The target is a maleylpyruvate isomerase family mycothiol-dependent enzyme from Actinomycetes.

Target sequence: MSLSVDDCTSAIARYSTALGDAARGNLDARVEHCPEWSVADLVHHVTDVHWFWRTIAAETLDAPPEDDSHPPRAEDDRLVNVFEAGAREIVDVLAGADQSAACWTWYPSQQDVAFITRHQVQEAMVHAWDAANAAGRPLDLEPRLAADSIDEFLTTSLAEEDDARSGDFPPFEATICLRATDTGDAWTLTDGGVPGSLVMIRGGTEGVPTLTAPAGDLLLWIYQRRDAVPGDVPADVVDRFRRLSGTD

Starting binder: MSEEEKKEAEKRFDVLEKEFRELIEILKNKEPESAKRTIRRARRVMRELQKLPIEELKRVMPLYPIIQ

Structure prediction before any mutation:
């Protein structure tokens, strides 16, 4: 499944608005799944993330911006306003950009603006959920957006043969499926070419242990905002997935 | 937390911070064939840093967007 640029920039705008709305008047609350953070810290973090990627996209940088260029943290009474302005700026930059323009990313297979555009959707959704959760509010993650963010994570973050050759990771020794009930998307996870590598194959596999949930819940599970989703994947296999996906 | 526990946490933080900064420098040097492995290692190191009860996490937080 593929999102258009308009789908992505609309999502970033929508979930940035949700983040700001949930944060306003709640800056002192703790972010449950990033317990070192208050909501104020979360707001500044996303402001900084937006500046970082916006700068790379706008200037088509071939390296990360200089360390000393980070935006200063605004006072609490301006913090959300500065965040909202920065969110509008990254939306404008990405909407107006040549998506195929080469620029630095940490993902070797996609060194262009389109990587940033897609990647910022999950950033916006998950952190908007963090802010809403800190405010005691529900926030629905749009199923098609969540499914794309799952696909993106499973494309970019799984241990490869080079990782396995370093000896850092256990063999996966399983085949499992993730299944999004509301979109119909499914992903099969299995051993890669060598022990200690993990691959994703798009599509479901019958007869294997499977995690089954709405796409938003699966995305939150991947990003450790949910401890569990329904399914029959053994705990030790989940642990190996966490090791091999860098989510342990 | 005892004085000894604080000192041990600070030592572990210093070791992890050094590793984190080395991984960030690798990412900045545009070694694309190694970048995916480097990003996963950097993310793991950051999670270990976040487990430590150390106010010094602020020293590394400006580098966090690189691995997001």
């Amino acid at each position: 499944m593929s999102l258009s640029v308009d789908d992505c920039t609309s999502a970033i705008a929508r979930y940035s608005t949700a983040l700001g709305d949930a944060a306003r008047g709640n800056l002192d609350a703790r972010v449950e799944h990033c317990p070192e953070w208050s909501v104020a810290d979360l707001v500044h973090h996303v402001t900084d993330v937006h500046w970082f990627w916006r700068t790379i996209a706008a200037e088509t940088l071939d390296a990360p911006p200089e360390d000393d260029s980070h935006p200063p943290r605004a006072e609490d009474d301006r913090l959300v306003n500065v965040f909202e302005a920065g969110a509008r700026e990254i939306v404008d930059v990405l909407a107006g950009a040549d998506q195929s323009a080469a620029c630095w990313t940490w993902y070797p297979s996609q060194q262009d603006v389109a990587f940033i555009t897609r990647h910022q959707v999950q950033e916006a959704m998950v952190h908007a959920w963090d802010a809403a959760n800190a405010a005691g509010r529900p926030l629905d993650l749009e199923p098609r957006l969540a499914a794309d963010s799952i696909d993106e994570f499973l494309t970019t973050s799984l241990a490869e043969e080079d990782d396995a050759r370093s000896g850092d990771f256990p063999p996966f020794e399983a085949t499992i499926c993730l299944r999004a009930t509301d979109t119909g998307d499914a992903w099969t996870l299995t051993d890669g070419g060598v022990p200690g590598s993990l691959v994703m194959i798009r599509g479901g596999t019958e007869g294997v242990p499977t995690l089954t949930a709405p796409a938003g819940d699966l995305l939150l599970w991947i990003y450790q905002r949910r401890d569990a989703v329904p399914g029959d994947v053994p705990a030790d296999v989940v642990d190996r997935f966490r090791r091999l996906s860098g989510t342990d | 937390m005892s004085e000894e526990e604080k000192k041990e946490a600070e030592k572990r933080f210093d070791v992890l911070e050094k590793e984190f900064r080395e991984l960030i420098e690798i990412l900045k040097n545009k070694e694309p064939e190694s970048a995916k492995r480097t990003i996963r290692r950097a993310r793991r190191v950051m999670r270990e840093l976040q487990k430590l009860p150390i106010e010094e996490l602020k020293r590394v937080m400006p580098l966090y967007p690189i691995i997001q």

Every structure and binding change here is a computational prediction, not a measurement.

What is the predicted binding outcome of R44->Q + E56->L in the binder?

Prediction: A large improvement over the start, making this variant the incumbent. In helix 2, R44 sits near the target's R243, positive against positive. Q44 removes that pairing, rests against target G246 and hydrogen-bonds to target D248, which loses its salt bridge to binder R47. Position 56, in helix 3, has no steady target contact either way. Q44 is thus the likelier cause, though neither replacement is tested alone.

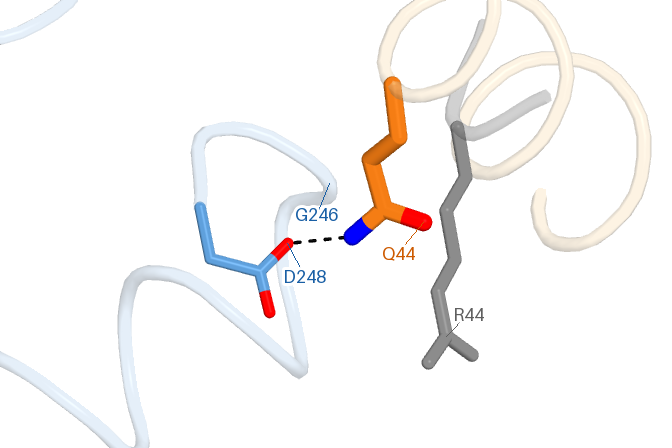
R44->Q beside target G246 and D248, with the old side chain gray, the new one orange and target residues blue. In every panel, a dashed line is a polar contact in that particular model; the text goes by what most predictions agree on, which may be fewer bonds.

After E33->W, does predicted binding go down?

Prediction: Yes, it goes down, and E33 stays. Both side chains at this loop position only graze target D162, and binder R47 even regains its salt bridge to target D248. The contacts do not explain the loss.

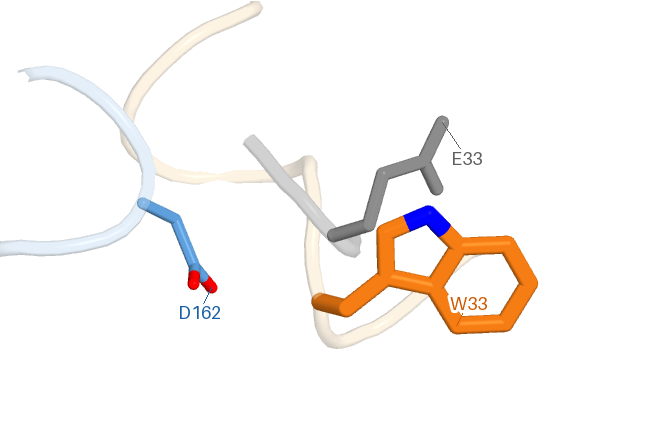
E33->W with target D162.

We need a binder at least as good as the incumbent. Is S34->G expected to clear that bar?

Prediction: Yes, it surpasses it, and G34 is carried forward. The loop serine has no steady partner, whereas glycine brushes target D162, and binder R47 settles against target D248. Glycine permits backbone angles that other residues disfavor, so it may help the loop seat helix 2.

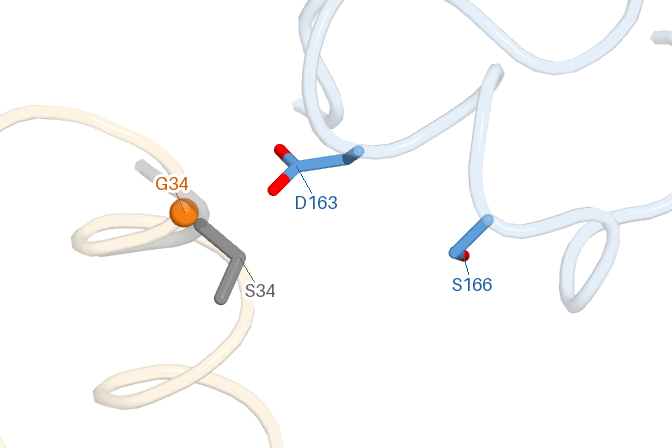
S34->G with target D163 and S166.

Does K28->Y + R40->N reduce the binder's modelled affinity?

Prediction: Yes, affinity seems to fall sharply, and the incumbent stands. In helix 1, Y28 keeps lysine's contact with target P64 but loses the salt bridge to target D67. In helix 2, R40 lies against the target's S157 and A159, bonds to its L158 backbone and pairs with its D163. The shorter, neutral N40 instead bonds to the target's S157 backbone and touches its G246. Losing charge pairs on an acidic surface plausibly hurts, but we cannot apportion the damage.

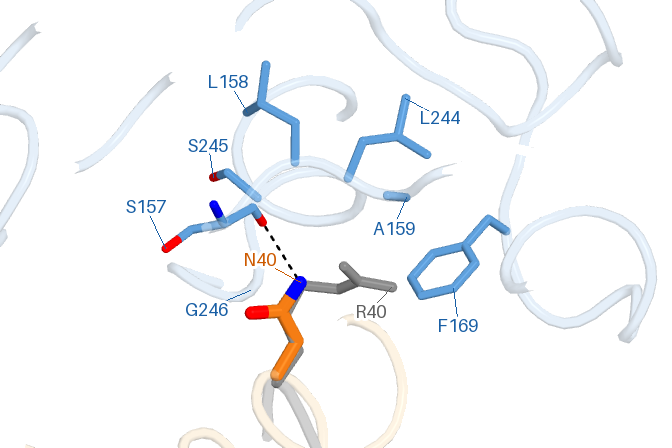
R40->N with target residues including S157, L158, A159 and G246.

Consider P62->S. Does it raise, lower or preserve computed binding?

Prediction: It lowers it, so P62 remains. In helix 3, either residue touches target H70 and hydrogen-bonds to it through the binder backbone. Elsewhere, binder L57 and P65 lose contact with target W37 and H70, respectively. Perhaps a small serine holds this stretch in place less well.

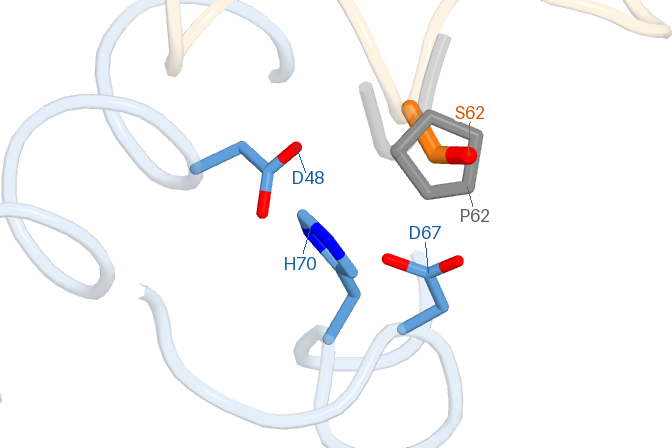
P62->S with target D48, D67 and H70.

What does Q68->F do to predicted binding?

Prediction: No meaningful shift, and the incumbent keeps Q68. This terminal glutamine hydrogen-bonds to target H45, nestles against target V49 and E123, and makes backbone bonds to target W106 and H119. Phenylalanine retains only the H119 bond. New contacts, such as binder M61 against target H45, may compensate.

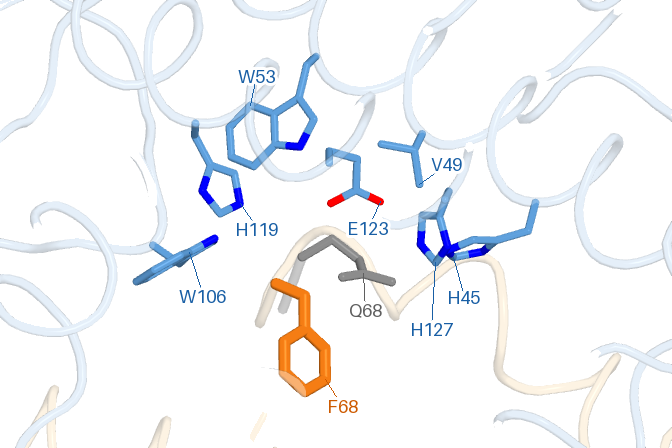
Q68->F with target residues including H45, V49, W106, H119 and E123.

With K30->Y + R47->N, is binding expected to go down?

Prediction: Yes, a long way, and neither replacement is kept. The loop residue K30 bonds to the backbone of target D62 and leans on target W104, while tyrosine meets target P108 instead. In helix 2, R47 bonds to the backbone of target T247 and lies against target D248, which asparagine scarcely reaches. Long, positive side chains probably suit these sites, though either replacement could account for most of the loss.

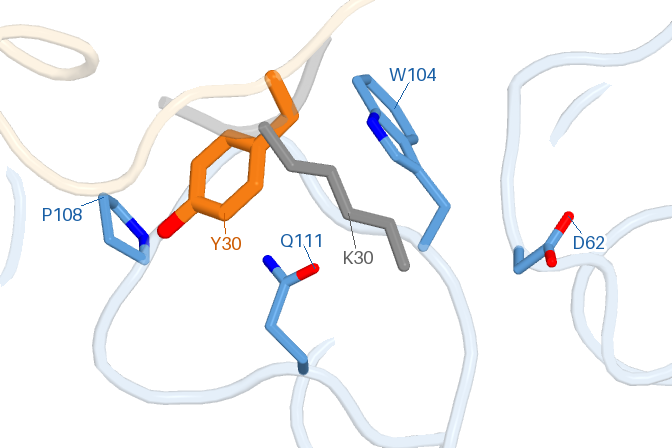
K30->Y with target D62, W104, P108 and Q111.

Does Y64->W at least match the incumbent in the model?

Prediction: No, it falls short, and Y64 stays. From helix 3, tyrosine contacts target W37 and H45 and hydrogen-bonds to target D248. Tryptophan keeps only H45, and binder M61 also loses target W37. The larger ring system may fit this space poorly.

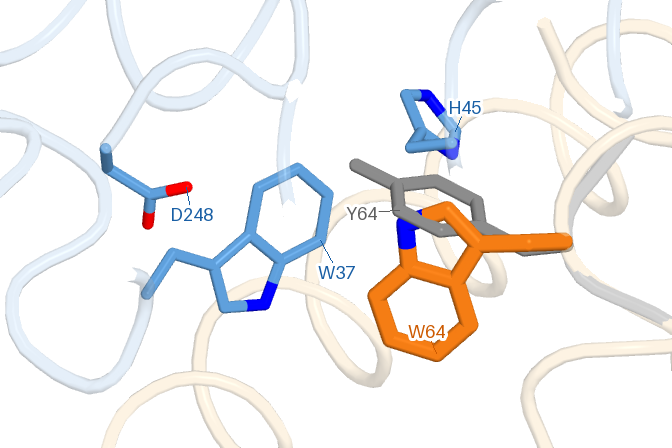
Y64->W with target W37, H45 and D248.

Does I54->Y reduce predicted affinity?

Prediction: No, affinity seems to increase, and Y54 joins the incumbent. Isoleucine at this helix 3 position touches target D41, while tyrosine spans both D41 and target W37. An aromatic ring reaching the tryptophan is a reasonable explanation, outweighing some contacts lost elsewhere.

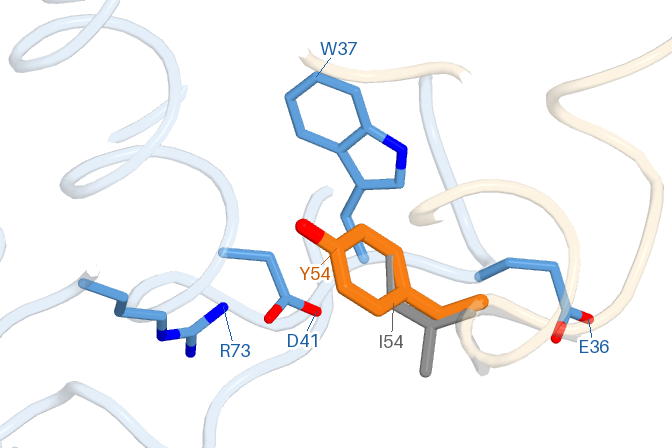
I54->Y with target E36, W37, D41 and R73.

Consider L52->A + Y54->S. Is computed binding raised, lowered or preserved?

Prediction: Lowered, so L52 and Y54 remain. The loop leucine only skims target E36, and alanine has no steady contact. Serine gives up tyrosine's contacts with target W37 and D41. That fits a need for a large side chain at position 54, although an effect of A52 on the binder's fold cannot be excluded.

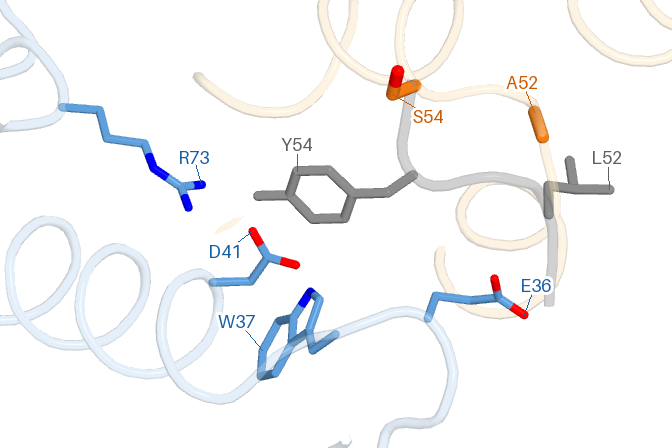
L52->A + Y54->S with target E36, W37, D41 and R73.

What is the modelled binding outcome of L57->Q?

Prediction: An improvement, and this variant becomes the incumbent. In helix 3, leucine simply rests against target W37, whereas glutamine hydrogen-bonds to it. The polar amide may be the better partner, although new hydrogen bonds from the binder's K28 backbone to target W104 and from binder R37 to target S166 could contribute.

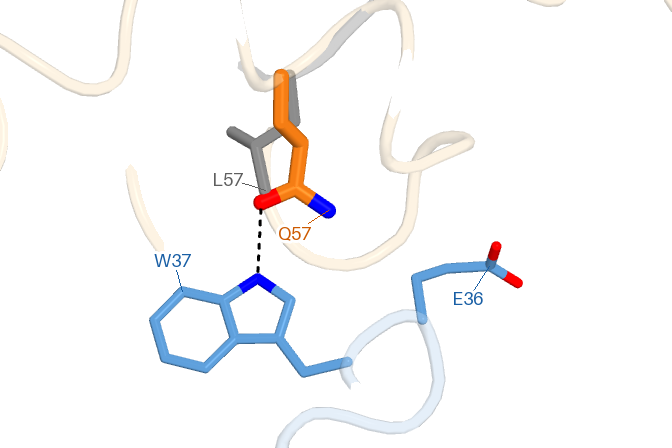
L57->Q with target E36 and W37.

After E33->R, does computed binding drop?

Prediction: No, it stays level, and E33 is retained. The loop glutamate now sits near the like-charged target D162. Arginine removes that mismatch but hardly touches the aspartate and forms no salt bridge, which may be why reversing the charge gains nothing.

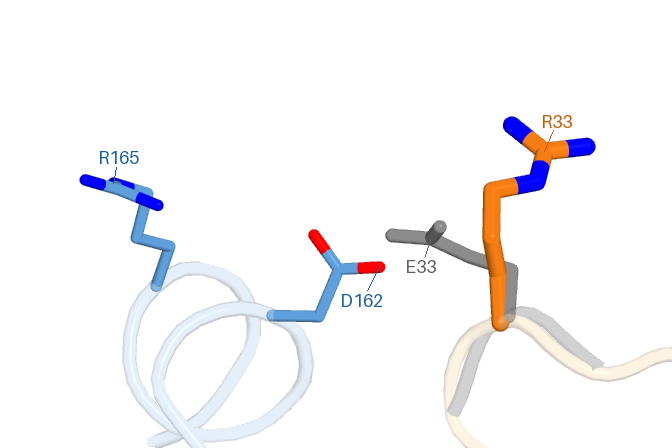
E33->R with target D162 and R165.

Is P62->H predicted to meet the bar the incumbent sets?

Prediction: Yes, it matches the incumbent without displacing it. Histidine preserves proline's contact and backbone bond with target H70 and also reaches target D67. Since serine keeps the H70 contacts too and fares worse, histidine's extra reach may make up for losing proline's rigidity.

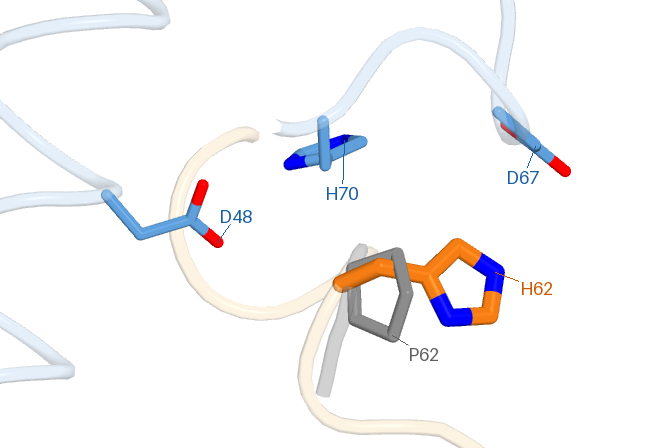
P62->H with target D48, D67 and H70.

Does K51->Q + Y64->F weaken the expected affinity?

Prediction: No, affinity seems steady, and the incumbent is unchanged. In helix 2, K51 brushes target E36, and glutamine makes only glancing contact with target H33, P35 and E36. F64 meets target W37 and H45 just as tyrosine does. Set beside the tryptophan variant, this suggests that ring size matters more than the hydroxyl.

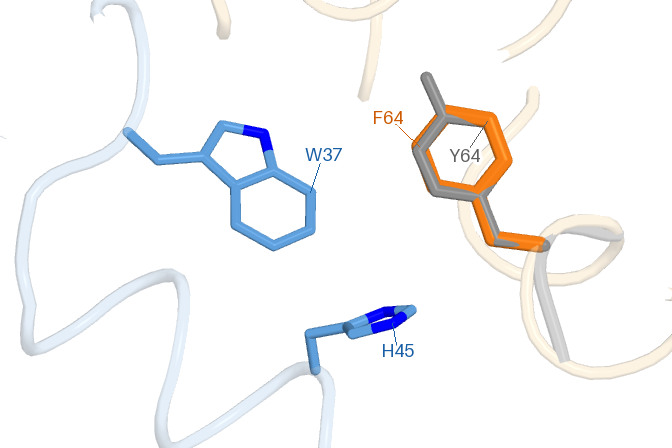
Y64->F with target W37 and H45.

Consider L27->Y + K51->R. Does the pair raise, lower or preserve predicted binding?

Prediction: It lowers it, and neither replacement is adopted. In helix 1, L27 lightly touches target W104 and W106, while tyrosine presses against W106 and bonds to its backbone. R51, like lysine, only grazes target E36. Meanwhile, binder K28 loses its bonds to target D67 and W104, and binder A35 leaves target P108. The bulkier Y27 may displace its neighbors, though its effect is not isolated.

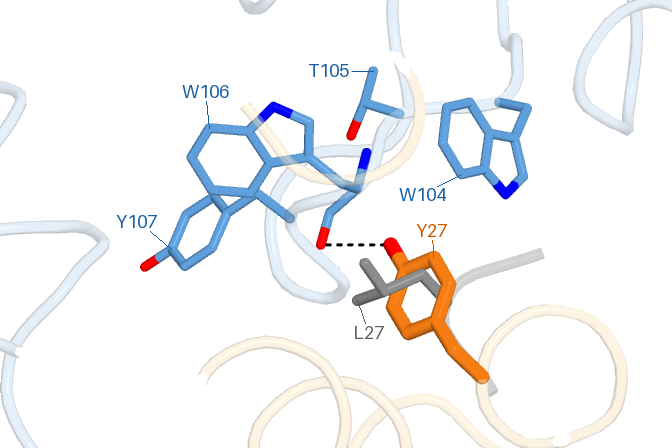
L27->Y with target W104, T105, W106 and Y107.

The best design overall carries R44->Q + E56->L + S34->G + I54->Y + L57->Q. It has a confidently modelled interface and is predicted to bind far better than the start.

Final sequence: MSEEEKKEAEKRFDVLEKEFRELIEILKNKEPEGAKRTIRRARQVMRELQKLPYELQKRVMPLYPIIQ

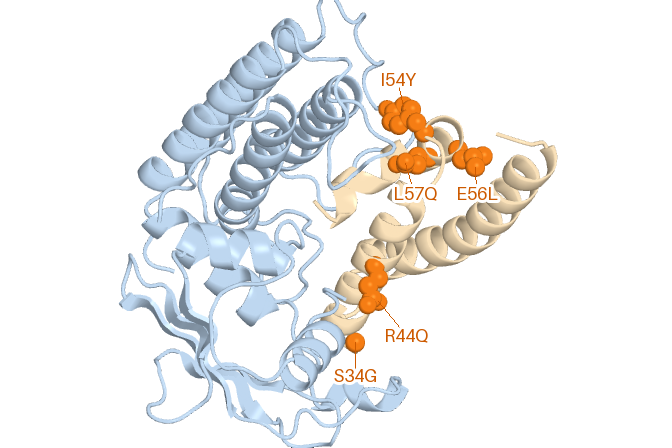
The whole final complex, with the target pale blue, the binder pale orange and side chains that differ from the start as orange spheres.

So what does this target want from a binder? The predictions favor long, positive side chains facing its acidic patches: binder K28, K36 and R40 pair with target D67, E160 and D163, respectively, and binder R47 reaches the backbone of the target's C-terminus. Near target R243, they appear to prefer a neutral hydrogen-bonding residue such as binder Q44. At binder loop position 34, they favor glycine.

Around target W37, they favor an aromatic residue at binder position 54, glutamine at 57, and tyrosine or phenylalanine at 64. Proline or histidine serves at 62. Binder I39, P65 and I66 cover nonpolar surface that includes target W106, F52 and W104, though no variant tests them. Binder Q68 makes a polar network, yet phenylalanine does about as well there.

The predictions argue against tryptophan at binder positions 33 and 64, and serine at 62. With less certainty, because the replacements come in pairs, they also discourage shrinking position 54, enlarging 27, or giving up the positive side chains at 28, 30, 40 and 47.